Variants of an antibody Fv against a bacterial FeoA domain-containing protein

The target was a bacterial FeoA domain-containing protein with the sequence: MPLTKLETGGKARIAELSGERRYLSRITSIGLNVGCEIEMMQNVKSCPLLVYGRDTMIALNRAESDHILVEVL

The starting Fv had the sequence: VH: QVQLVQSGAEVKKPGSSVKVSCKASGYTSDNNLIHWVRQAPGQGLEWMGIINISDGDTYYNQRFKGRVTITADESTSTAYMELSSLRSEDTAVYYCARGDDDYTALPYWGQGTLVTVSS VL: DIVMTQTPLSLSVTPGQPASISCRSSQSVMLDEGTDLLHWYLQKPGQSPQLLIYKASNRASGVPDRFSGSGSGTDFTLKISRVEAEDVGVYYCMQGFTAPRTFGQGTKLEIK

Predicted starting complex, target first:
Amino acid sequence: MPLTKLETGGKARIAELSGERRYLSRITSIGLNVGCEIEMMQNVKSCPLLVYGRDTMIALNRAESDHILVEVL
Amino acid sequence: QVQLVQSGAEVKKPGSSVKVSCKASGYTSDNNLIHWVRQAPGQGLEWMGIINISDGDTYYNQRFKGRVTITADESTSTAYMELSSLRSEDTAVYYCARGDDDYTALPYWGQGTLVTVSS
Amino acid sequence: DIVMTQTPLSLSVTPGQPASISCRSSQSVMLDEGTDLLHWYLQKPGQSPQLLIYKASNRASGVPDRFSGSGSGTDFTLKISRVEAEDVGVYYCMQGFTAPRTFGQGTKLEIK
């Protein structure tokens, strides 16, 4: 499912990354690769997504995050 | 042209409830998100919560959770904010506001609705 | 909640002179480099708030170029290069990074 549909407190694993190549390079360079386990710390519309993974907090733009697919754990 | 028109001023007794309406018109790319913000006399701005008119999804400032209910009627593009168990400190102007695109800012504001809570 | 702190809380300015208002957040409001979710509003007497500056430095439609915003992360400034009588009111910063959205306490600007 798209990352933007993971509710606050949800845990998931990144299954697929798609979209624009420069965006994907940024996302993977900050640690969000396929197979990475994450927890959604904030998913409120009109705010960025706040995701915890690889021992760090990452802020994500919502429009770009529709292209990040996750599997709920 | 984006416009937000709110219902008129209200005088209420402590312990009662008030429901303020906010009719949205005009297109924005941030579409259907309506925020509610209040301002007590001589005080600053306080964010109360948000609703997505299209699906009714809401998020409340926990400070108001349990007393605030935000609803919407998509067919009329109208949001409603209901505040229950009113106290004198709830006397304020209540605003609705609407976003635009990915700004996370609030470029469009309603005219405000004065709610006075007195014995 | 992110606490927004404005200084000063009150300004009295001679017409034609500059004014500067500081806003500091208790946490970073930066989404990514060059994008800070910090916005400025002016509330003129008896009116609803109006957006002046969005994302730290972008003027909203219809806002005169004498208004400018700067800063990043946690430290932001609104500047008015030449204050005019119509600039009287209360200025608020607001962060759009987390819910609840939070505002600074306000800075009242008066003409002396």

All structures and binding outcomes here were predicted by computation, and none was measured. Residues are numbered sequentially along each chain, with H: marking the heavy chain, L: the light chain and no prefix the target.

(1) The first mutant combined H:Y103E in CDR-H3 with L:R101L in CDR-L3. H:Y103 had made no consistent contact with the target, whereas L:R101 had hydrogen-bonded to the backbone and side chain of S46, a loop residue. In the model, the mutant looked like a better binder than the starting design. H:E103 packed against S46, while L:L101 gave up the hydrogen bonds and only grazed C47. Adding an acid and removing a base may have suited a loop that carries K45, although neither change could be credited alone. Both were carried forward, and this mutant became the incumbent, the best design so far.

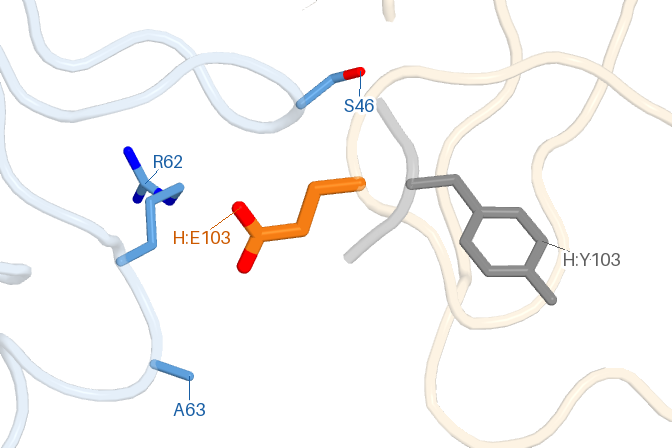
H:Y103E near S46, R62 and A63, with the old binder laid onto the new pose, the old side chain in gray, the new one in orange and target residues in blue. Only one of the repeated predictions is pictured each time, with dashes for its possible hydrogen bonds; the text follows the consensus of the predictions, so the two can differ.

(2) H:E103I and H:T104R were made together in CDR-H3, where H:E103 had rested against S46 and H:T104 had lightly brushed S46 and C47. By the model's reckoning, this mutant was a far weaker binder than the incumbent. It could not be placed reliably on the target, so its contacts were unknown. Losing an acid while gaining a bulky base plausibly made the loop a poorer partner for the region around K45.

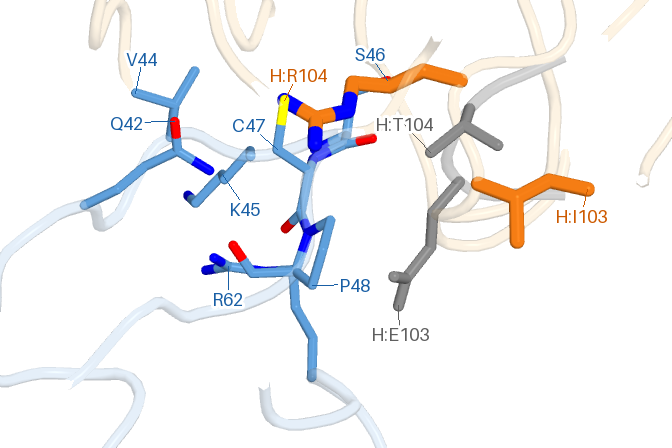
H:E103I and H:T104R laid onto the earlier design's pose, with Q42, the V44 to P48 loop and R62.

(3) H:I50Q put an amide in CDR-H2, in place of an isoleucine that had made only glancing contact with V44, K45 and S46. As a result of the change, predicted affinity was neither clearly gained nor lost. H:Q50 formed a hydrogen bond to S46, but elsewhere the salt bridge between L:D32 and the helix residue R26 disappeared. The gain and the loss may have offset each other, and the change was not kept.

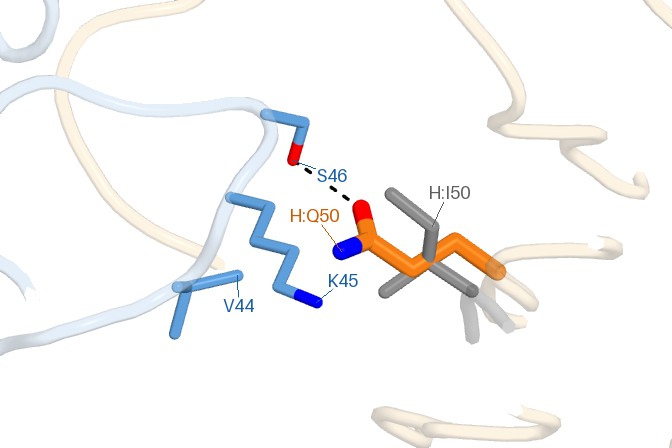
H:I50Q beside V44, K45 and S46.

(4) H:Y59P replaced a CDR-H2 tyrosine that had packed against V44. The modelled mutant looked like a worse binder than the incumbent. No dependable bound arrangement emerged. Proline lacks the broad ring with which tyrosine can cover a valine, and it also restricts the backbone, so either lost packing or a distorted CDR-H2 could have been responsible.

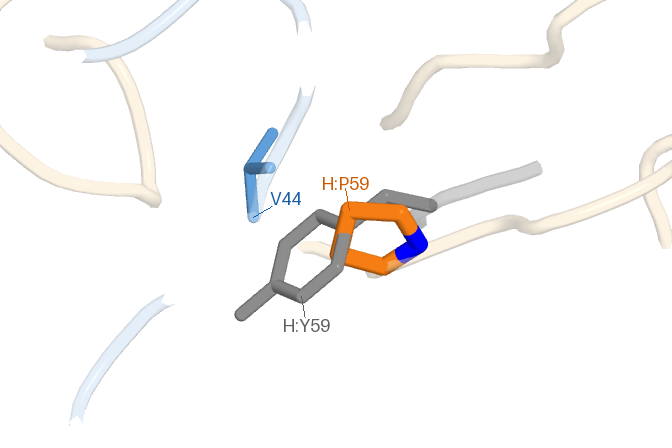
H:Y59P beside V44.

(5) H:D55Y exchanged a CDR-H2 aspartate, which had formed a salt bridge with K45, for an aromatic residue. The model judged this mutant a much weaker binder than the incumbent. Its position on the target was left uncertain. Tyrosine cannot supply the negative charge that had paired with the lysine, and its bulk may have been an additional burden.

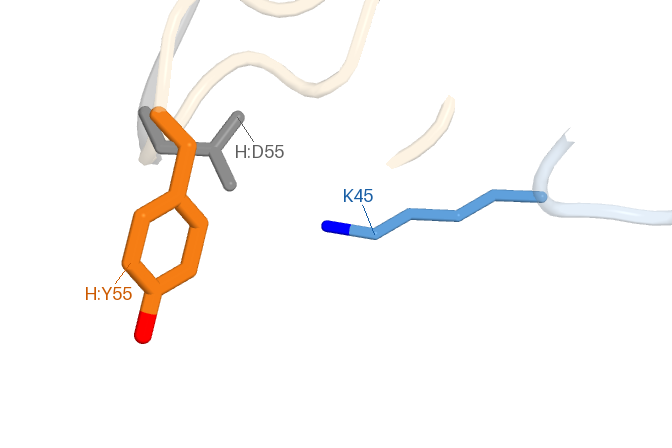
H:D55Y laid onto the earlier design's pose, with K45.

(6) H:N52I and H:Y59Q were combined in CDR-H2. H:N52 had scarcely reached K45, and H:Y59 had lain against V44. With these changes, predicted affinity fell below that of the incumbent. H:I52 packed against K45 and H:Q59 still met V44, but the salt bridges from H:D55 to K45 and from L:D32 to R26 were lost. Nonpolar contact with the lysine was probably a poor substitute for charge pairing, although the removal of the tyrosine ring may also have contributed.

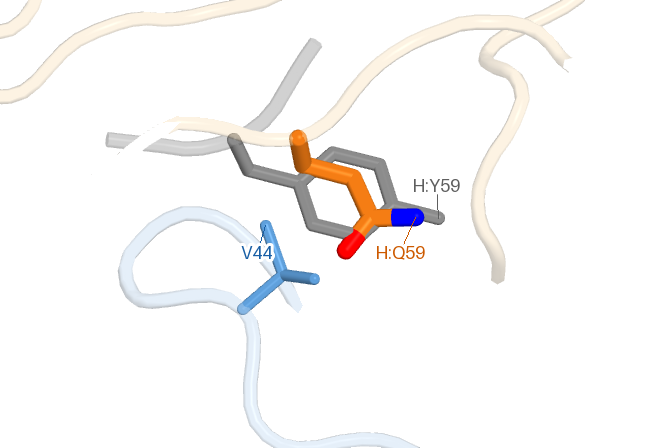
H:Y59Q beside V44.

(7) H:E103I was next made alone, removing the glutamate that had packed against S46 while leaving H:T104 in place. In the prediction, it looked like a far worse binder than the incumbent. The model found no trustworthy placement for it. This change was thus sufficient for a large loss without the H:T104R that accompanied it in mutant 2. Charge or polarity seemed the likely requirement at H:103, though the branched shape of isoleucine might also have fitted badly.

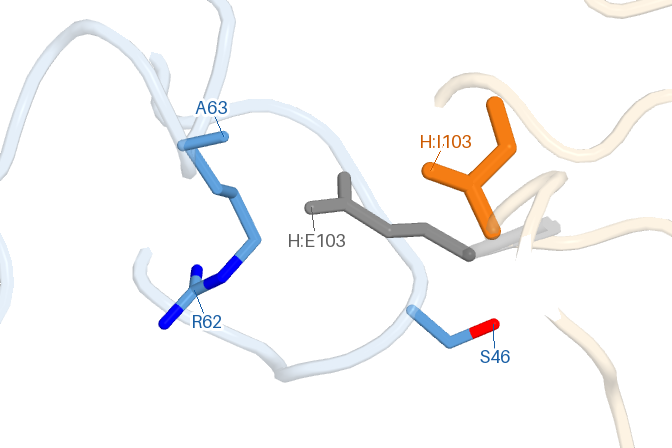
H:E103I laid onto the earlier design's pose, with S46, R62 and A63.

(8) H:L33W in CDR-H1 was paired with L:G96V in CDR-L3. H:L33 had packed against K45 and S46, and L:G96 had just skimmed S46, C47 and P48. By the model's estimate, the mutant was a weaker binder than the incumbent. H:W33 retained the packing with K45 but not with S46, L:V96 touched the loop as faintly as glycine had, and H:D55 lost its salt bridge to K45. The large indole may have disturbed the lysine's surroundings, but its effect could not be separated from that of the valine.

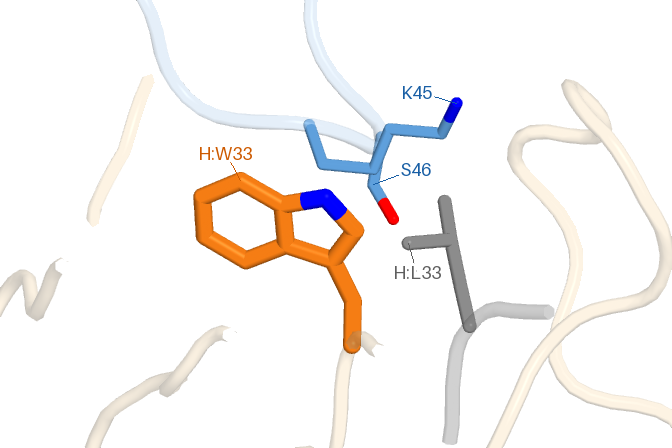
H:L33W beside K45 and S46.

(9) H:D57F in CDR-H2 and H:E103M in CDR-H3 each replaced an acid with a hydrophobic residue. In the incumbent, H:D57 had only grazed K45, though it had formed a salt bridge with it in the starting design, and H:E103 had packed against S46. The pair brought a large loss of predicted affinity. The complex was too uncertain for contacts to be assigned. The result agreed with a preference for negative charge on this face of the binder, without showing how much each change had cost.

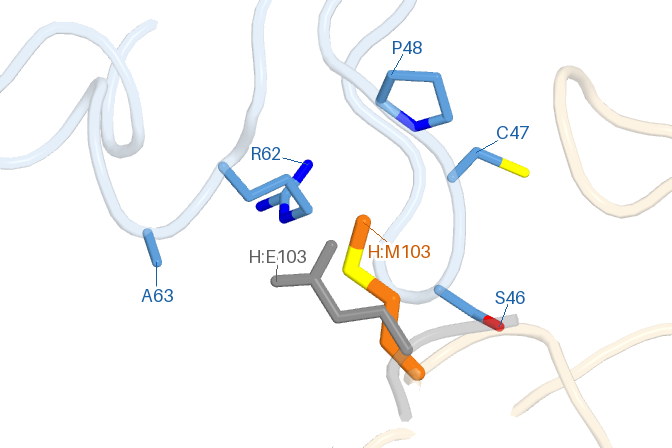
H:E103M laid onto the earlier design's pose, with S46, C47, P48, R62 and A63.

(10) H:I50H placed an imidazole where isoleucine had lightly touched V44, K45 and S46. As modelled, the mutant looked like neither a better nor a worse binder than the incumbent. H:H50 packed against K45 and S46 and hydrogen-bonded to S46, and H:D57 gained a salt bridge with K45. These added contacts did not explain the unchanged outcome, and H:I50 was retained.

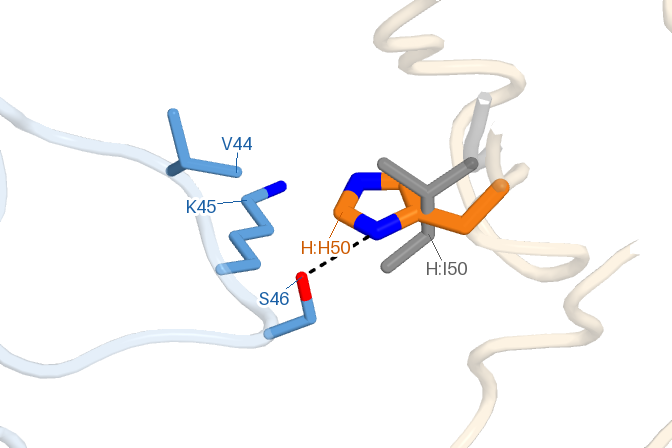
H:I50H beside V44, K45 and S46.

(11) H:I50Q was combined with L:A99D in CDR-L3. H:I50 had been at the margin of V44, K45 and S46, while L:A99 had made a backbone hydrogen bond to Q42 and packed against V44. The model rated the mutant a weaker binder than the incumbent. It gave no reliable picture of the complex. Because H:I50Q alone had been about neutral, L:A99D was the likelier cause, perhaps because it forced a carboxylate to shed water beside the nonpolar V44.

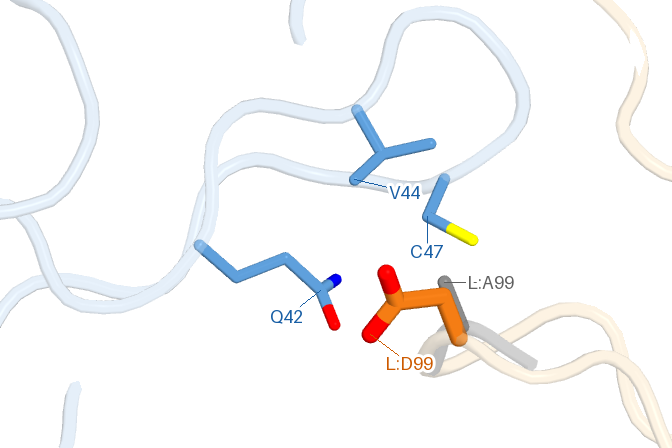
L:A99D beside Q42, V44 and C47.

(12) H:N52D converted the CDR-H2 asparagine that had scarcely reached K45 into an acid of nearly the same shape. As a result, predicted affinity rose far above that of the incumbent. H:D52 packed against K45 and formed a salt bridge with it, and H:D57 gained the same interactions, so that both joined H:D55 around the lysine. Since the size of the side chain hardly changed, charge was the probable source of the gain, a reading consistent with the poorer result of the mutant containing H:N52I. This mutant became the incumbent.

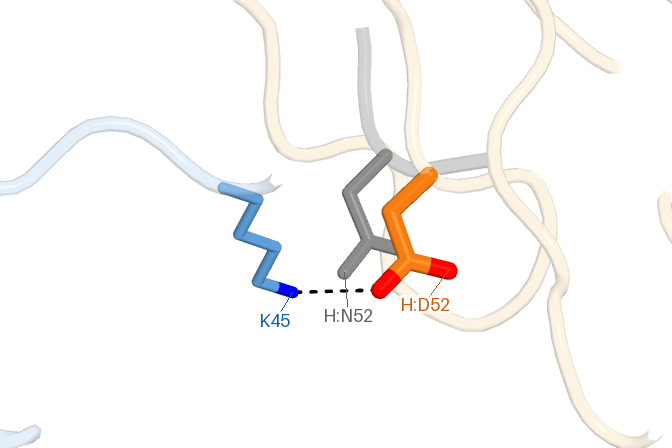
H:N52D beside K45.

(13) L:G96N added a polar side chain in CDR-L3, where glycine had only skimmed S46, C47 and P48. The computed mutant looked like a better binder than the incumbent. L:N96 hydrogen-bonded to the backbone of S46, and H:H35 in CDR-H1 gained a hydrogen bond to the same serine. An amide can satisfy exposed backbone groups in a loop, as the valine side chain of mutant 8 could not, and this probably accounted for the benefit. The change was carried forward.

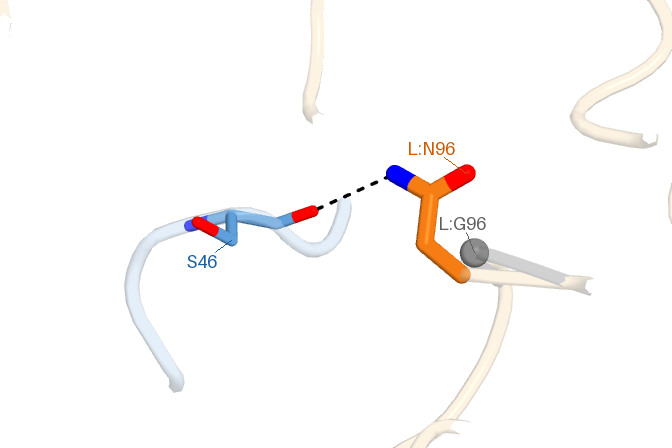
L:G96N beside S46.

(14) L:G34D introduced an acid in CDR-L1, at a glycine that had no persistent contact with the target. By the model's reckoning, the mutant was about as good a binder as the incumbent. L:D34 likewise found no steady partner, which suggested that extra negative charge was of little use away from the target surface. The glycine was kept.

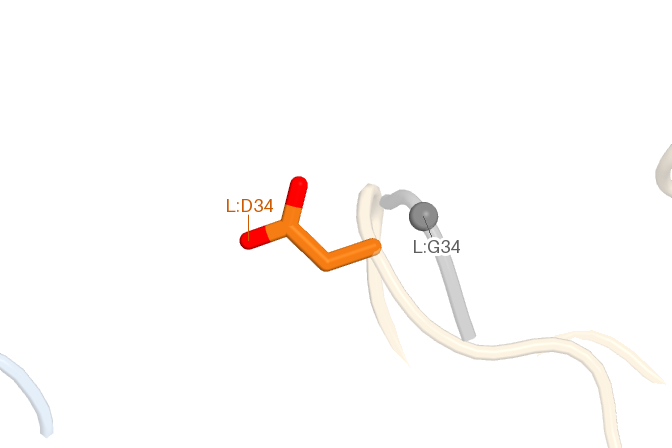
L:G34D, with no target residue near enough to be drawn.

(15) H:D55E lengthened by one methylene an acid that had formed a salt bridge with K45. Predicted affinity was essentially neither gained nor lost relative to the incumbent. H:E55 preserved the salt bridge. Taken with H:D55Y, this implied that charge mattered more than exact length at this position. The change was not adopted.

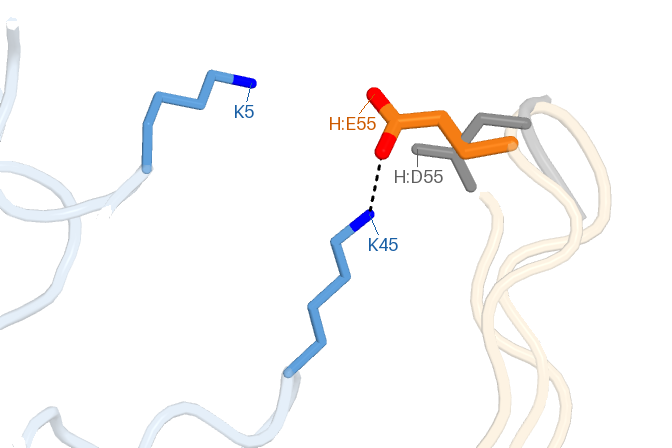
H:D55E with K5 and K45.

The best design overall was mutant 13, which carried H:N52D, H:Y103E, L:G96N and L:R101L. Its interface was modelled with confidence, and it was predicted to bind far better than the starting design.

Its sequence was: VH: QVQLVQSGAEVKKPGSSVKVSCKASGYTSDNNLIHWVRQAPGQGLEWMGIIDISDGDTYYNQRFKGRVTITADESTSTAYMELSSLRSEDTAVYYCARGDDDETALPYWGQGTLVTVSS VL: DIVMTQTPLSLSVTPGQPASISCRSSQSVMLDEGTDLLHWYLQKPGQSPQLLIYKASNRASGVPDRFSGSGSGTDFTLKISRVEAEDVGVYYCMQNFTAPLTFGQGTKLEIK

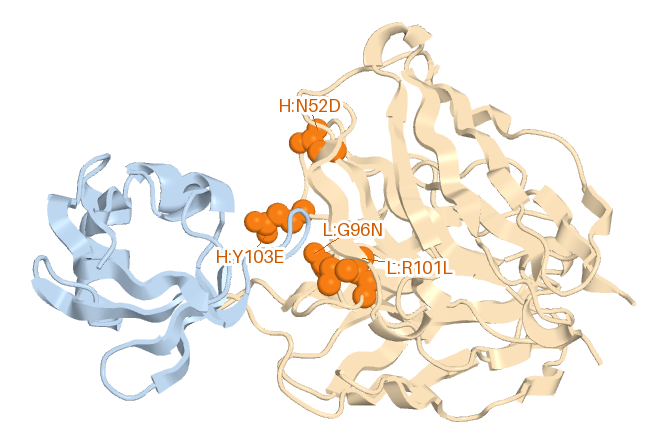
The whole final complex, with the target in pale blue, the binder in pale orange and the side chains that differ from the start as orange spheres.

The predictions favored a binder that enclosed the target loop from V44 to P48. K45 was best met by acids at H:52, H:55 and H:57, with either aspartate or glutamate serving at H:55. S46 was held by hydrogen bonds from L:N96 and H:H35 and by packing from H:L33 and H:T104. Glutamate was preferred at H:103, although it was not among the main contacts of the final complex and may have acted through longer-range electrostatics.

Around this polar centre, the favored contacts were largely nonpolar. H:Y59 and the small L:A99 covered V44, and L:L31, L:L37 and L:F97 gathered around P48. L:L31 also reached A59, L60 and N61, L:F97 lay against the strand residues L50 and A59, and both L:F97 and L:A99 made backbone hydrogen bonds to Q42. L:L31, L:L37 and L:F97 were never varied, so their importance rested on the modelled structure alone. Polar residues at H:50 and an acid at L:34 offered no clear advantage. The predictions argued most strongly against exchanging the acids at H:55 or H:103 for aromatic or hydrophobic residues. They also disfavored proline at H:59 and, on the less direct evidence of paired changes, an acid at L:99 and added hydrophobic bulk beside K45 and S46.